Substitutions in a nanobody against a lasso peptide PqqD family chaperone

The starting design was a 116-residue nanobody (VHH) modelled against a lasso peptide biosynthesis PqqD family chaperone from Actinomycetes. All structures and binding outcomes here were computed, not measured.

Target: MFNFLRRSKRPVLTSASTEYGHVVLDESRGQYWHLNDSALQILQSLRDGGDRKTTADLLVSHYGISPESARHDVDVACKELEEVGLL

Starting nanobody: EVQLVESGGGLVQAGGSLRLSCAASGSSIAINLVGWYRQAPGKQRVVVASINDRGKTDYSNSVKGRFTISRDNAKNTVYLQMNSLKPEDTAVYYCWLESLLGLLYWGQGTQVTVSS

Here is the predicted structure of the unmutated complex.
């Protein structure tokens, strides 16, 4: 019986800063996304191997929101990002 | 589910002031783009003011200098302070929130009526 290594099926993404946030490009699918700072911070943390708690801690640190609110925000963002294939 | 509830509208004489409130639930205002639209009778909805996750504010030319958008992140509430009101400001005012991937949510609106 083989142990399967789980590999990310996430696209390779590049990003560029703008005056109002970021443009994130998925070249393999020819799609781009406009994300604000918080959205990119969440996306990058989770794609870099962070879990939801670690990602929420970044929001608490950056925006000064409560840990509970940050966890809820991360959960909502994860759902949105998964639905469109970025996670 | 993101929900937005506006309050603070009413009848006021020209030159007066009102403060609108928008209580948000289901998402934090601190990390999103939030703002106010208004729609006068028989007219299209127009943007009034916005505040983004960097805290940067933006105003339409018609309200600049008279209106101030602000927020209280602890209460998850956005405000619109409206001073020097004019009859032309008469409209239904809608709070809106743009989610991280650009989904728009709107409240039910609150009526502002400015009499001469």
């Amino acid at each position: 019986m083989f142990n399967f290594l789980r590999r990310s099926k996430r696209p390779v993404l590049t990003s560029a800063s703008t005056e109002y946030g970021h443009v994130v490009l998925d070249e393999s699918r020819g799609q781009y996304w406009h994300l604000n700072d918080s959205a990119l911070q969440i996306l990058q943390s989770l794609r870099d191997g962070g879990d939801r708690k670690t990602t929420a801690d970044l929001l608490v640190s950056h925006y000064g929101i409560s840990p509970e609110s940050a966890r809820h925000d991360v959960d909502v963002a994860c759902k949105e990002l998964e639905e469109v294939g970025l996670l | 589910e993101v929900q937005l509830v506006e309050s603070g509208g009413g009848l006021v004489q020209a030159g007066g002031s009102l403060r609108l409130s928008c209580a948000a639930s289901g998402s934090s205002i601190a990390i999103n783009l939030v703002g106010w639209y208004r729609q006068a009778p028989g007219k299209q909805r127009v943007v009034v003011a916005s505040i983004n996750d960097r805290g940067k504010t933006d105003y339409s030319n018609s309200v600049k200098g008279r209106f101030t958008i602000s927020r209280d992140n602890a209460k998850n509430t956005v405000y619109l302070q409206m001073n020097s009101l004019k009859p032309e400001d008469t409209a239904v005012y809608y709070c809106w929130l743009e989610s991280l991937l650009g989904l728009l949510y709107w409240g039910q609106g609150t009526q502002v009526t400015v009499s001469s």

Numbering is sequential along each chain and follows no antibody scheme. All three CDR loops met the target, largely on its helices. In CDR1, Gly26 and Ser28 hydrogen-bonded to target His72 and Asp73 respectively, and Ile31 lay against target Ser38, Tyr63 and Asp73. In CDR2, Asp53 hydrogen-bonded to target Asn36, Tyr63 and the backbone of Asp37 and Ser38, while Arg54 formed a salt bridge with target Asp37. In CDR3, Ser99 hydrogen-bonded to target Glu80, and Leu100 and Leu101 supplied nonpolar contacts.

1. L103V shortened a CDR3 leucine that only grazed target Glu80. According to the prediction, the mutant bound about as well as the starting design, which remained the incumbent, meaning the best design so far. Val103 made no lasting target contact, and there had probably been little to lose.

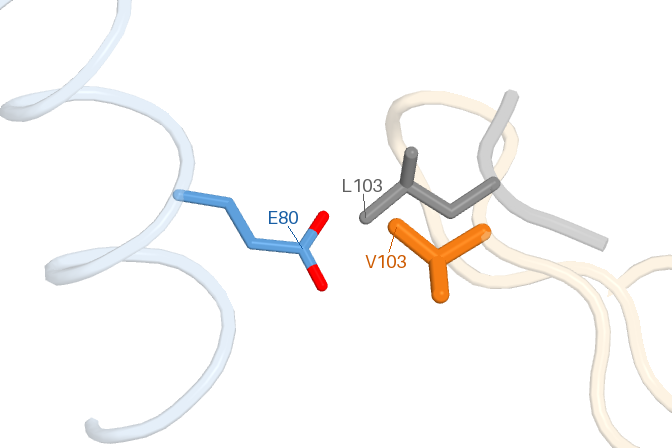
L103V beside target Glu80, with the old side chain gray, the new one orange and the target blue. Throughout, dashed lines are the polar contacts of just the one model drawn; only those that persist from model to model count as bonds in the text.

2. S99V+L100Y changed CDR3, where Ser99 hydrogen-bonded to target Glu80 and Leu100 rested on target Ala39 and Ala77. Predicted binding went down sharply, and the mutant could not be placed reliably on the target. Valine lacks serine's hydroxyl and tyrosine may have been too bulky against the alanines, but either could have been responsible.

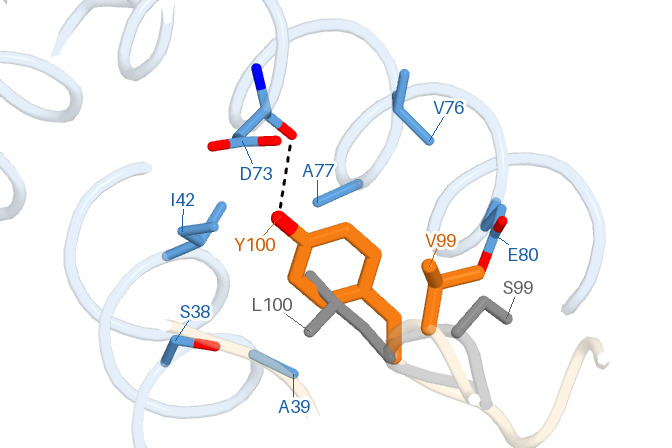
S99V+L100Y among target residues including Ala39, Ala77 and Glu80.

3. S27Q lengthened a CDR1 serine that had only marginal contact with target Asp73. Carrying it, the nanobody was expected to bind like the incumbent, so it was not kept. Gln27 reached target Val76, but this added contact apparently contributed little.

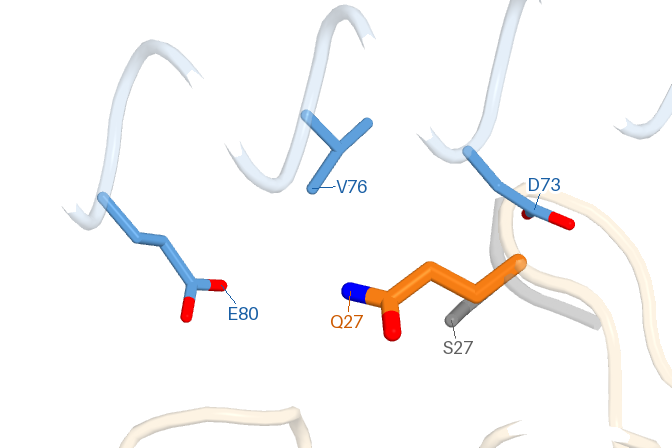
S27Q with target Asp73, Val76 and Glu80.

4. R54A truncated the CDR2 arginine that lay against target Asp37, formed a salt bridge with it and hydrogen-bonded to the target Glu19 backbone. Engineered into the incumbent, it loosened modelled binding. Ala54 merely brushed Asp37, suggesting that this acidic patch rewarded arginine's reach, charge and hydrogen-bond donors.

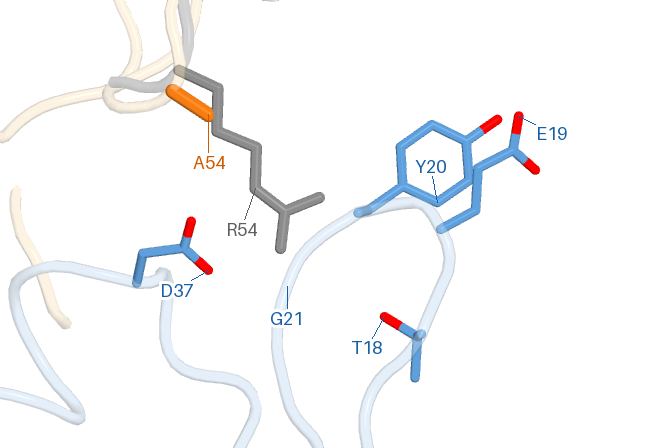
R54A with target Thr18, Glu19, Tyr20, Gly21 and Asp37.

5. L100G removed the CDR3 side chain resting on target Ala39 and Ala77. The computed verdict was stabilizing for binding, and this mutant became the incumbent. Gly100 made a backbone-to-backbone hydrogen bond with target Asn36, while binder Leu101 gained contact with target Leu35 and binder Leu103 settled on target Glu80. Binder Asp53 lost its hydrogen bonds to target Asn36 and Tyr63. Glycine's small size and backbone freedom probably let the loop fit more closely, outweighing those losses.

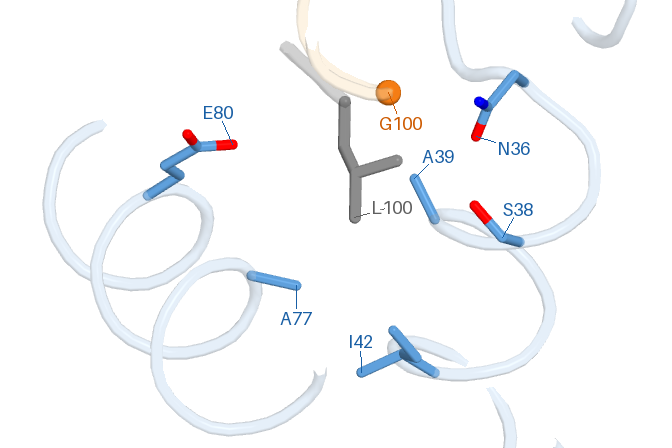
L100G among target residues including Asn36, Ala39 and Ala77.

6. S28R+I31S altered CDR1. Ser28 hydrogen-bonded to target Asp73 and now touched target Ile65; Ile31 lay against target Ser38, Tyr63 and Asp73, its backbone bonding to Asn36 and Ser38. Introduced into the incumbent, the pair was a major setback for predicted binding. No dependable binding arrangement emerged. Losing the hydroxyl at 28, the hydrophobic bulk at 31, or both could explain it.

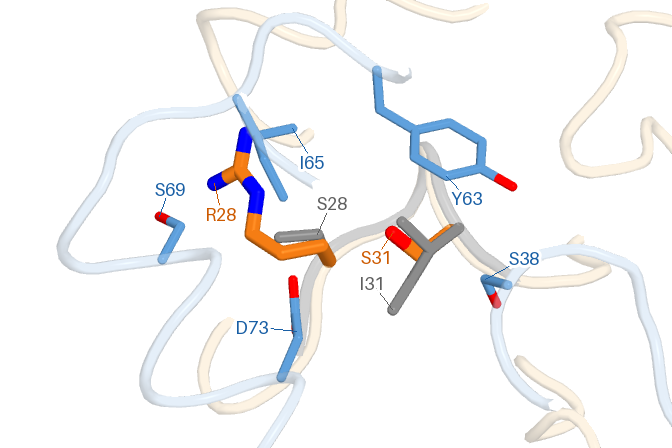
S28R+I31S laid onto the incumbent's pose, near target Ser38, Tyr63, Ile65 and Asp73.

7. S27T+N32R replaced two CDR1 residues in faint contact with the target, Ser27 at target Asp73 and Asn32 at target Asn36. The prediction had this mutant binding far worse than the incumbent, with no trustworthy placement. The old contacts did not explain so large a drop, though arginine may have lacked room.

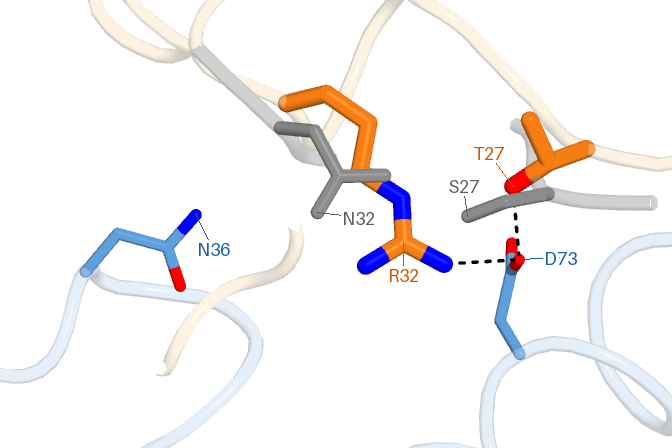
S27T+N32R with target Asn36 and Asp73.

8. S27D+L103H changed binder Ser27, which skimmed target Asp73, and binder Leu103, which leaned on target Glu80. Computed binding fell steeply, and the complex was too uncertain to interpret. A new carboxylate near Asp73 could have been repelled, but the histidine's effect was not tested separately.

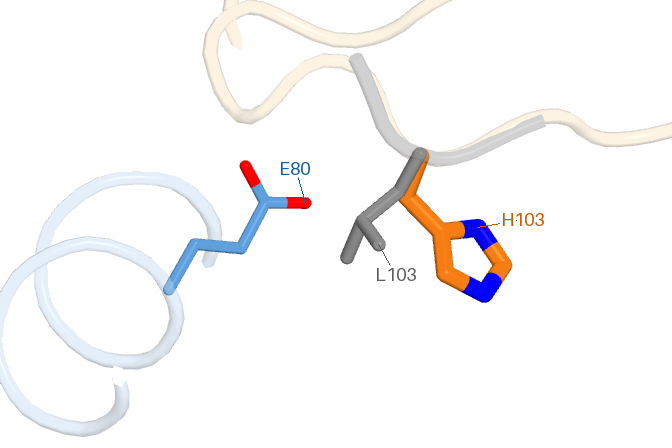
L103H laid onto the incumbent's pose beside target Glu80.

9. D53F replaced the CDR2 aspartate that touched target Asn36 and hydrogen-bonded to the backbone of target Asp37, despite their like charges. With this substitution, the nanobody was predicted to bind worse than the incumbent. Phe53 lay against both residues, and binder Asn32 gained a hydrogen bond to Asn36. However, binder Ser28 left target Ile65, and binder Ile31 lost its backbone bond to target Ser38. Relieving the repulsion apparently did not repay the lost hydrogen bonds.

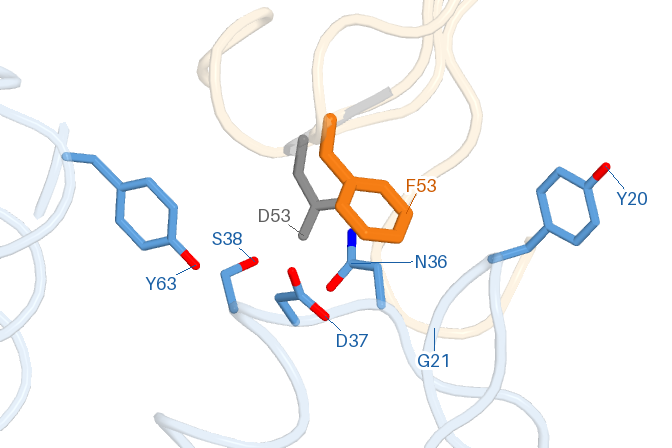
D53F among target residues including Asn36, Asp37, Ser38 and Tyr63.

10. I31Y+R54N replaced the CDR1 isoleucine seated against target Ser38, Tyr63 and Asp73, and the CDR2 arginine that held target Asp37 and the backbone of Thr18 and Glu19. Built into the incumbent, the pair greatly loosened predicted binding and left no credible pose. Asparagine cannot form the salt bridge, and tyrosine may have crowded its site, though their shares were unresolved.

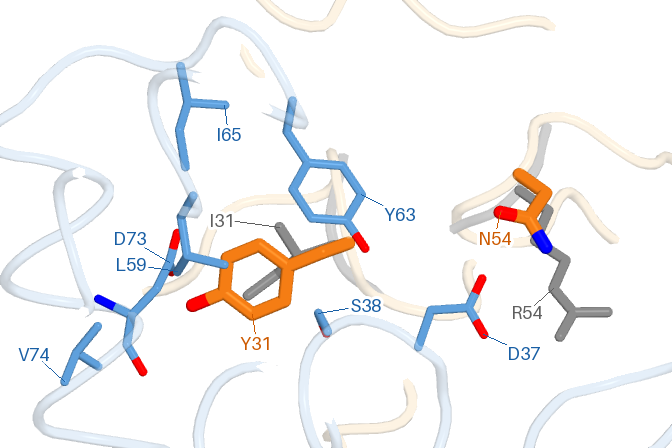
I31Y+R54N laid onto the incumbent's pose, near target Asp37, Ser38, Tyr63 and Asp73.

11. N52L+D53S changed CDR2, where Asn52 grazed target Tyr20 and Asp53 engaged target Asn36 and the Asp37 backbone. The modelled effect was destabilizing for binding. Leu52 made fuller contact with Tyr20 and binder Asn32 bonded to Asn36, but Ser53 hardly reached Asp37. As with D53F, losing the bond to the target backbone was a plausible cost, although Leu52 could also have contributed.

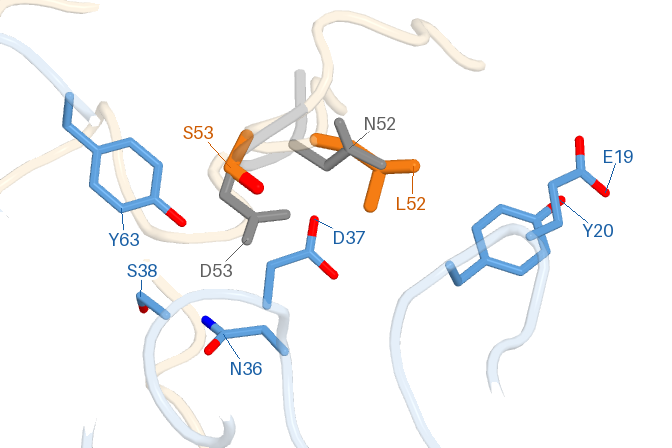
N52L+D53S among target residues including Tyr20, Asn36 and Asp37.

12. S28K replaced the CDR1 serine that touched target Ile65 and bonded to target Asp73 through both backbone and hydroxyl. This single substitution was a severe setback for computed binding, and the nanobody's position became uncertain. Lysine near an aspartate looks attractive on charge alone, but the short-range geometry of serine's hydrogen bonds probably mattered more.

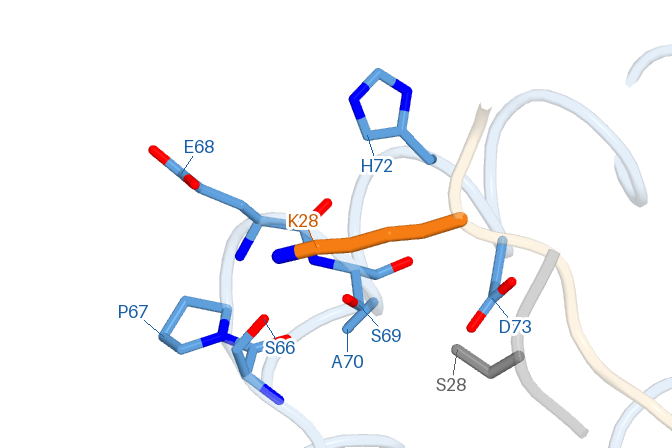
S28K laid onto the incumbent's pose, near target Ser69, His72 and Asp73.

13. G100S added a small side chain to the CDR3 glycine whose backbone bonded to that of target Asn36. According to the prediction, the mutant bound far worse than the incumbent. Ser100 touched target Ala39 and hydrogen-bonded to target Glu80, but the Asn36 bond disappeared, as did a contact between binder Lys56 and target Tyr20. Leucine had also lacked that bond, so it may have required a conformation or close approach available only to glycine.

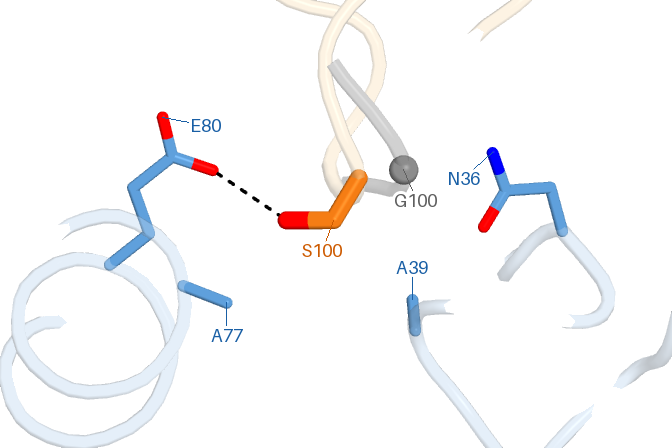
G100S with target Asn36, Ala39, Ala77 and Glu80.

14. S27Y+I31Q changed binder Ser27, at the fringe of target Asp73, and binder Ile31, nestled against target Ser38, Tyr63 and Asp73. Expected binding dropped a long way, with no convincing complex. A polar amide may have suited the site beside Tyr63 poorly, but the new tyrosine could not be ruled out.

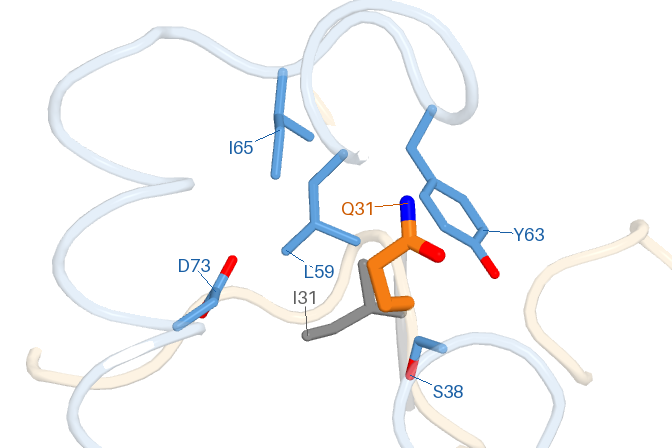
I31Q laid onto the incumbent's pose with target Ser38, Leu59, Tyr63, Ile65 and Asp73.

15. S99Q+G100R enlarged two CDR3 residues, Ser99, bonded to target Glu80, and Gly100, bonded to the target Asn36 backbone. Carrying both, the nanobody was modelled as binding far worse than the incumbent, and its contacts could not be assigned reliably. Given G100S, losing glycine was probably sufficient, whatever glutamine did.

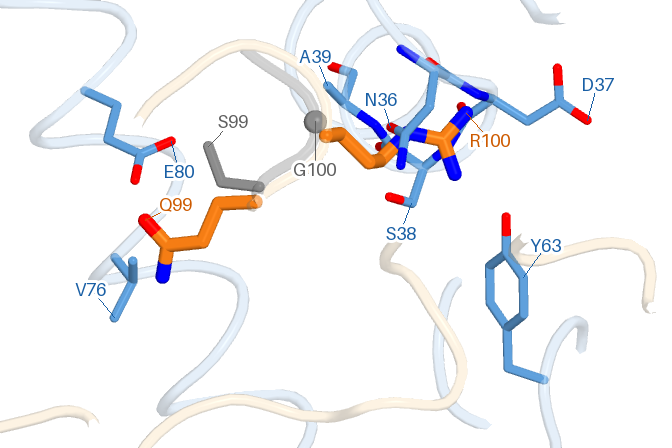
S99Q+G100R laid onto the incumbent's pose, near target Asn36, Ala39 and Glu80.

16. L101A+Y105H changed CDR3 Leu101, which lay against target Leu35, Glu80 and Leu81, and Tyr105, which brushed target Glu80. Engineered into the incumbent, the pair roughly preserved predicted binding and was not carried forward. Ala101 and His105 made only glancing contacts. Binder Asp53 regained its bond to target Tyr63, while binder Ser28 lost touch with target Ile65. The regained bond may have compensated, or the leucine mattered less than its contacts suggested.

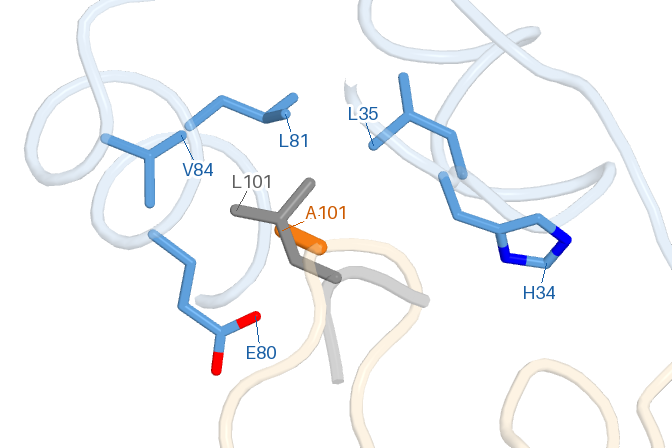
L101A with target His34, Leu35, Glu80, Leu81 and Val84.

17. I31L+L103R replaced the CDR1 isoleucine lying against target Ser38, Tyr63 and Asp73, and the CDR3 leucine on target Glu80. The computed verdict was stabilizing for binding, and both joined L100G in the new incumbent. Leu31 kept isoleucine's contacts and added target Ile65. Arg103 stayed against Glu80 and formed a salt bridge with target Glu83, despite the target's positive Lys79 nearby. Binder Ser28, Asp53 and Lys56 lost packing against target Ile65, Asn36 and Tyr20 respectively. Better nonpolar fit, the salt bridge or both could explain the gain.

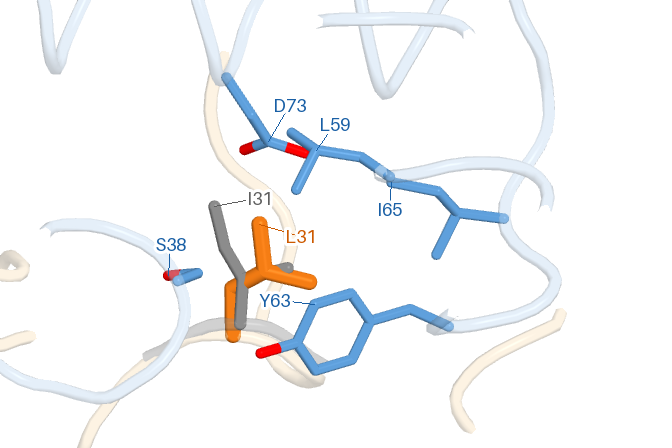
I31L with target Ser38, Leu59, Tyr63, Ile65 and Asp73.

18. D53H+R54F replaced binder Asp53, bonded to the target Asp37 backbone, and binder Arg54, which paired with Asp37's charge and bonded to the backbone of target Thr18 and Glu19. Introduced together, they were a setback for predicted binding. His53 touched and hydrogen-bonded to Asp37, and binder Asn32 bonded to target Asn36, but Phe54 scarcely met Asp37. Losing arginine's interactions was a likely cause, consistent with R54A.

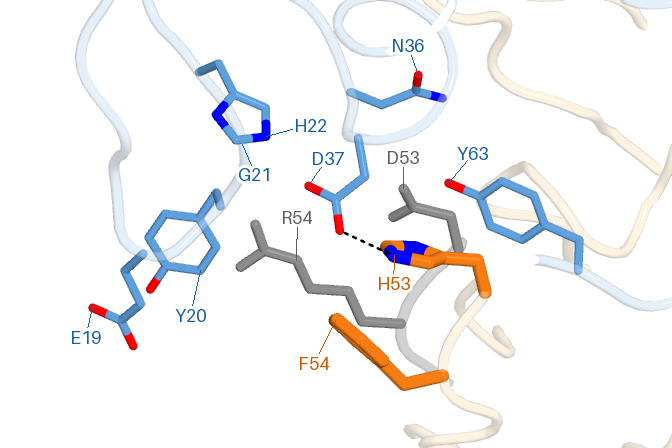
D53H+R54F among target residues including Glu19, Tyr20, Asn36 and Asp37.

The best design overall was I31L+L100G+L103R. It was predicted to bind better than the starting nanobody, with moderate confidence in the modelled interface.

Final nanobody: EVQLVESGGGLVQAGGSLRLSCAASGSSIALNLVGWYRQAPGKQRVVVASINDRGKTDYSNSVKGRFTISRDNAKNTVYLQMNSLKPEDTAVYYCWLESGLGRLYWGQGTQVTVSS

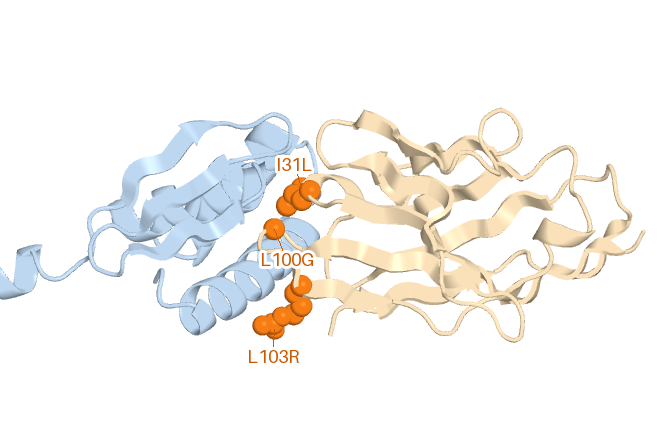
The final complex, with the target pale blue, the nanobody pale orange and side chains differing from the start as orange spheres.

In CDR1, the predictions favored a small hydrogen-bonding serine at binder position 28, facing target Asp73, and a branched aliphatic residue at 31, against target Tyr63 and Ile65. Lysine at 28 was very costly. So was every mutant with a polar or aromatic residue at 31, although each carried a second substitution.

In CDR2, they favored Asp53, bonding to the target Asp37 backbone, and Arg54, pairing with that aspartate's side chain. Binder Lys56 added a salt bridge to target Glu19 in the final model. Every mutant lacking Asp53 fared worse, so the nearby like charge was a poor reason to remove it.

In CDR3, the clearest preference was glycine at 100, backbone to backbone with target Asn36; even serine was one to avoid. Around it, binder Ser99 and Tyr105 offered hydroxyls to target Glu80, and Leu101 covered target Leu35, Leu81 and Val84, though L101A+Y105H was tolerated. Arginine at 103 appeared to suit target Glu80 and Glu83, but was only tested with I31L. Overall, the predictions favored keeping the close hydrogen bonds intact and placing positive charge where it could reach this acidic surface without displacing binder Ser28 or Gly100.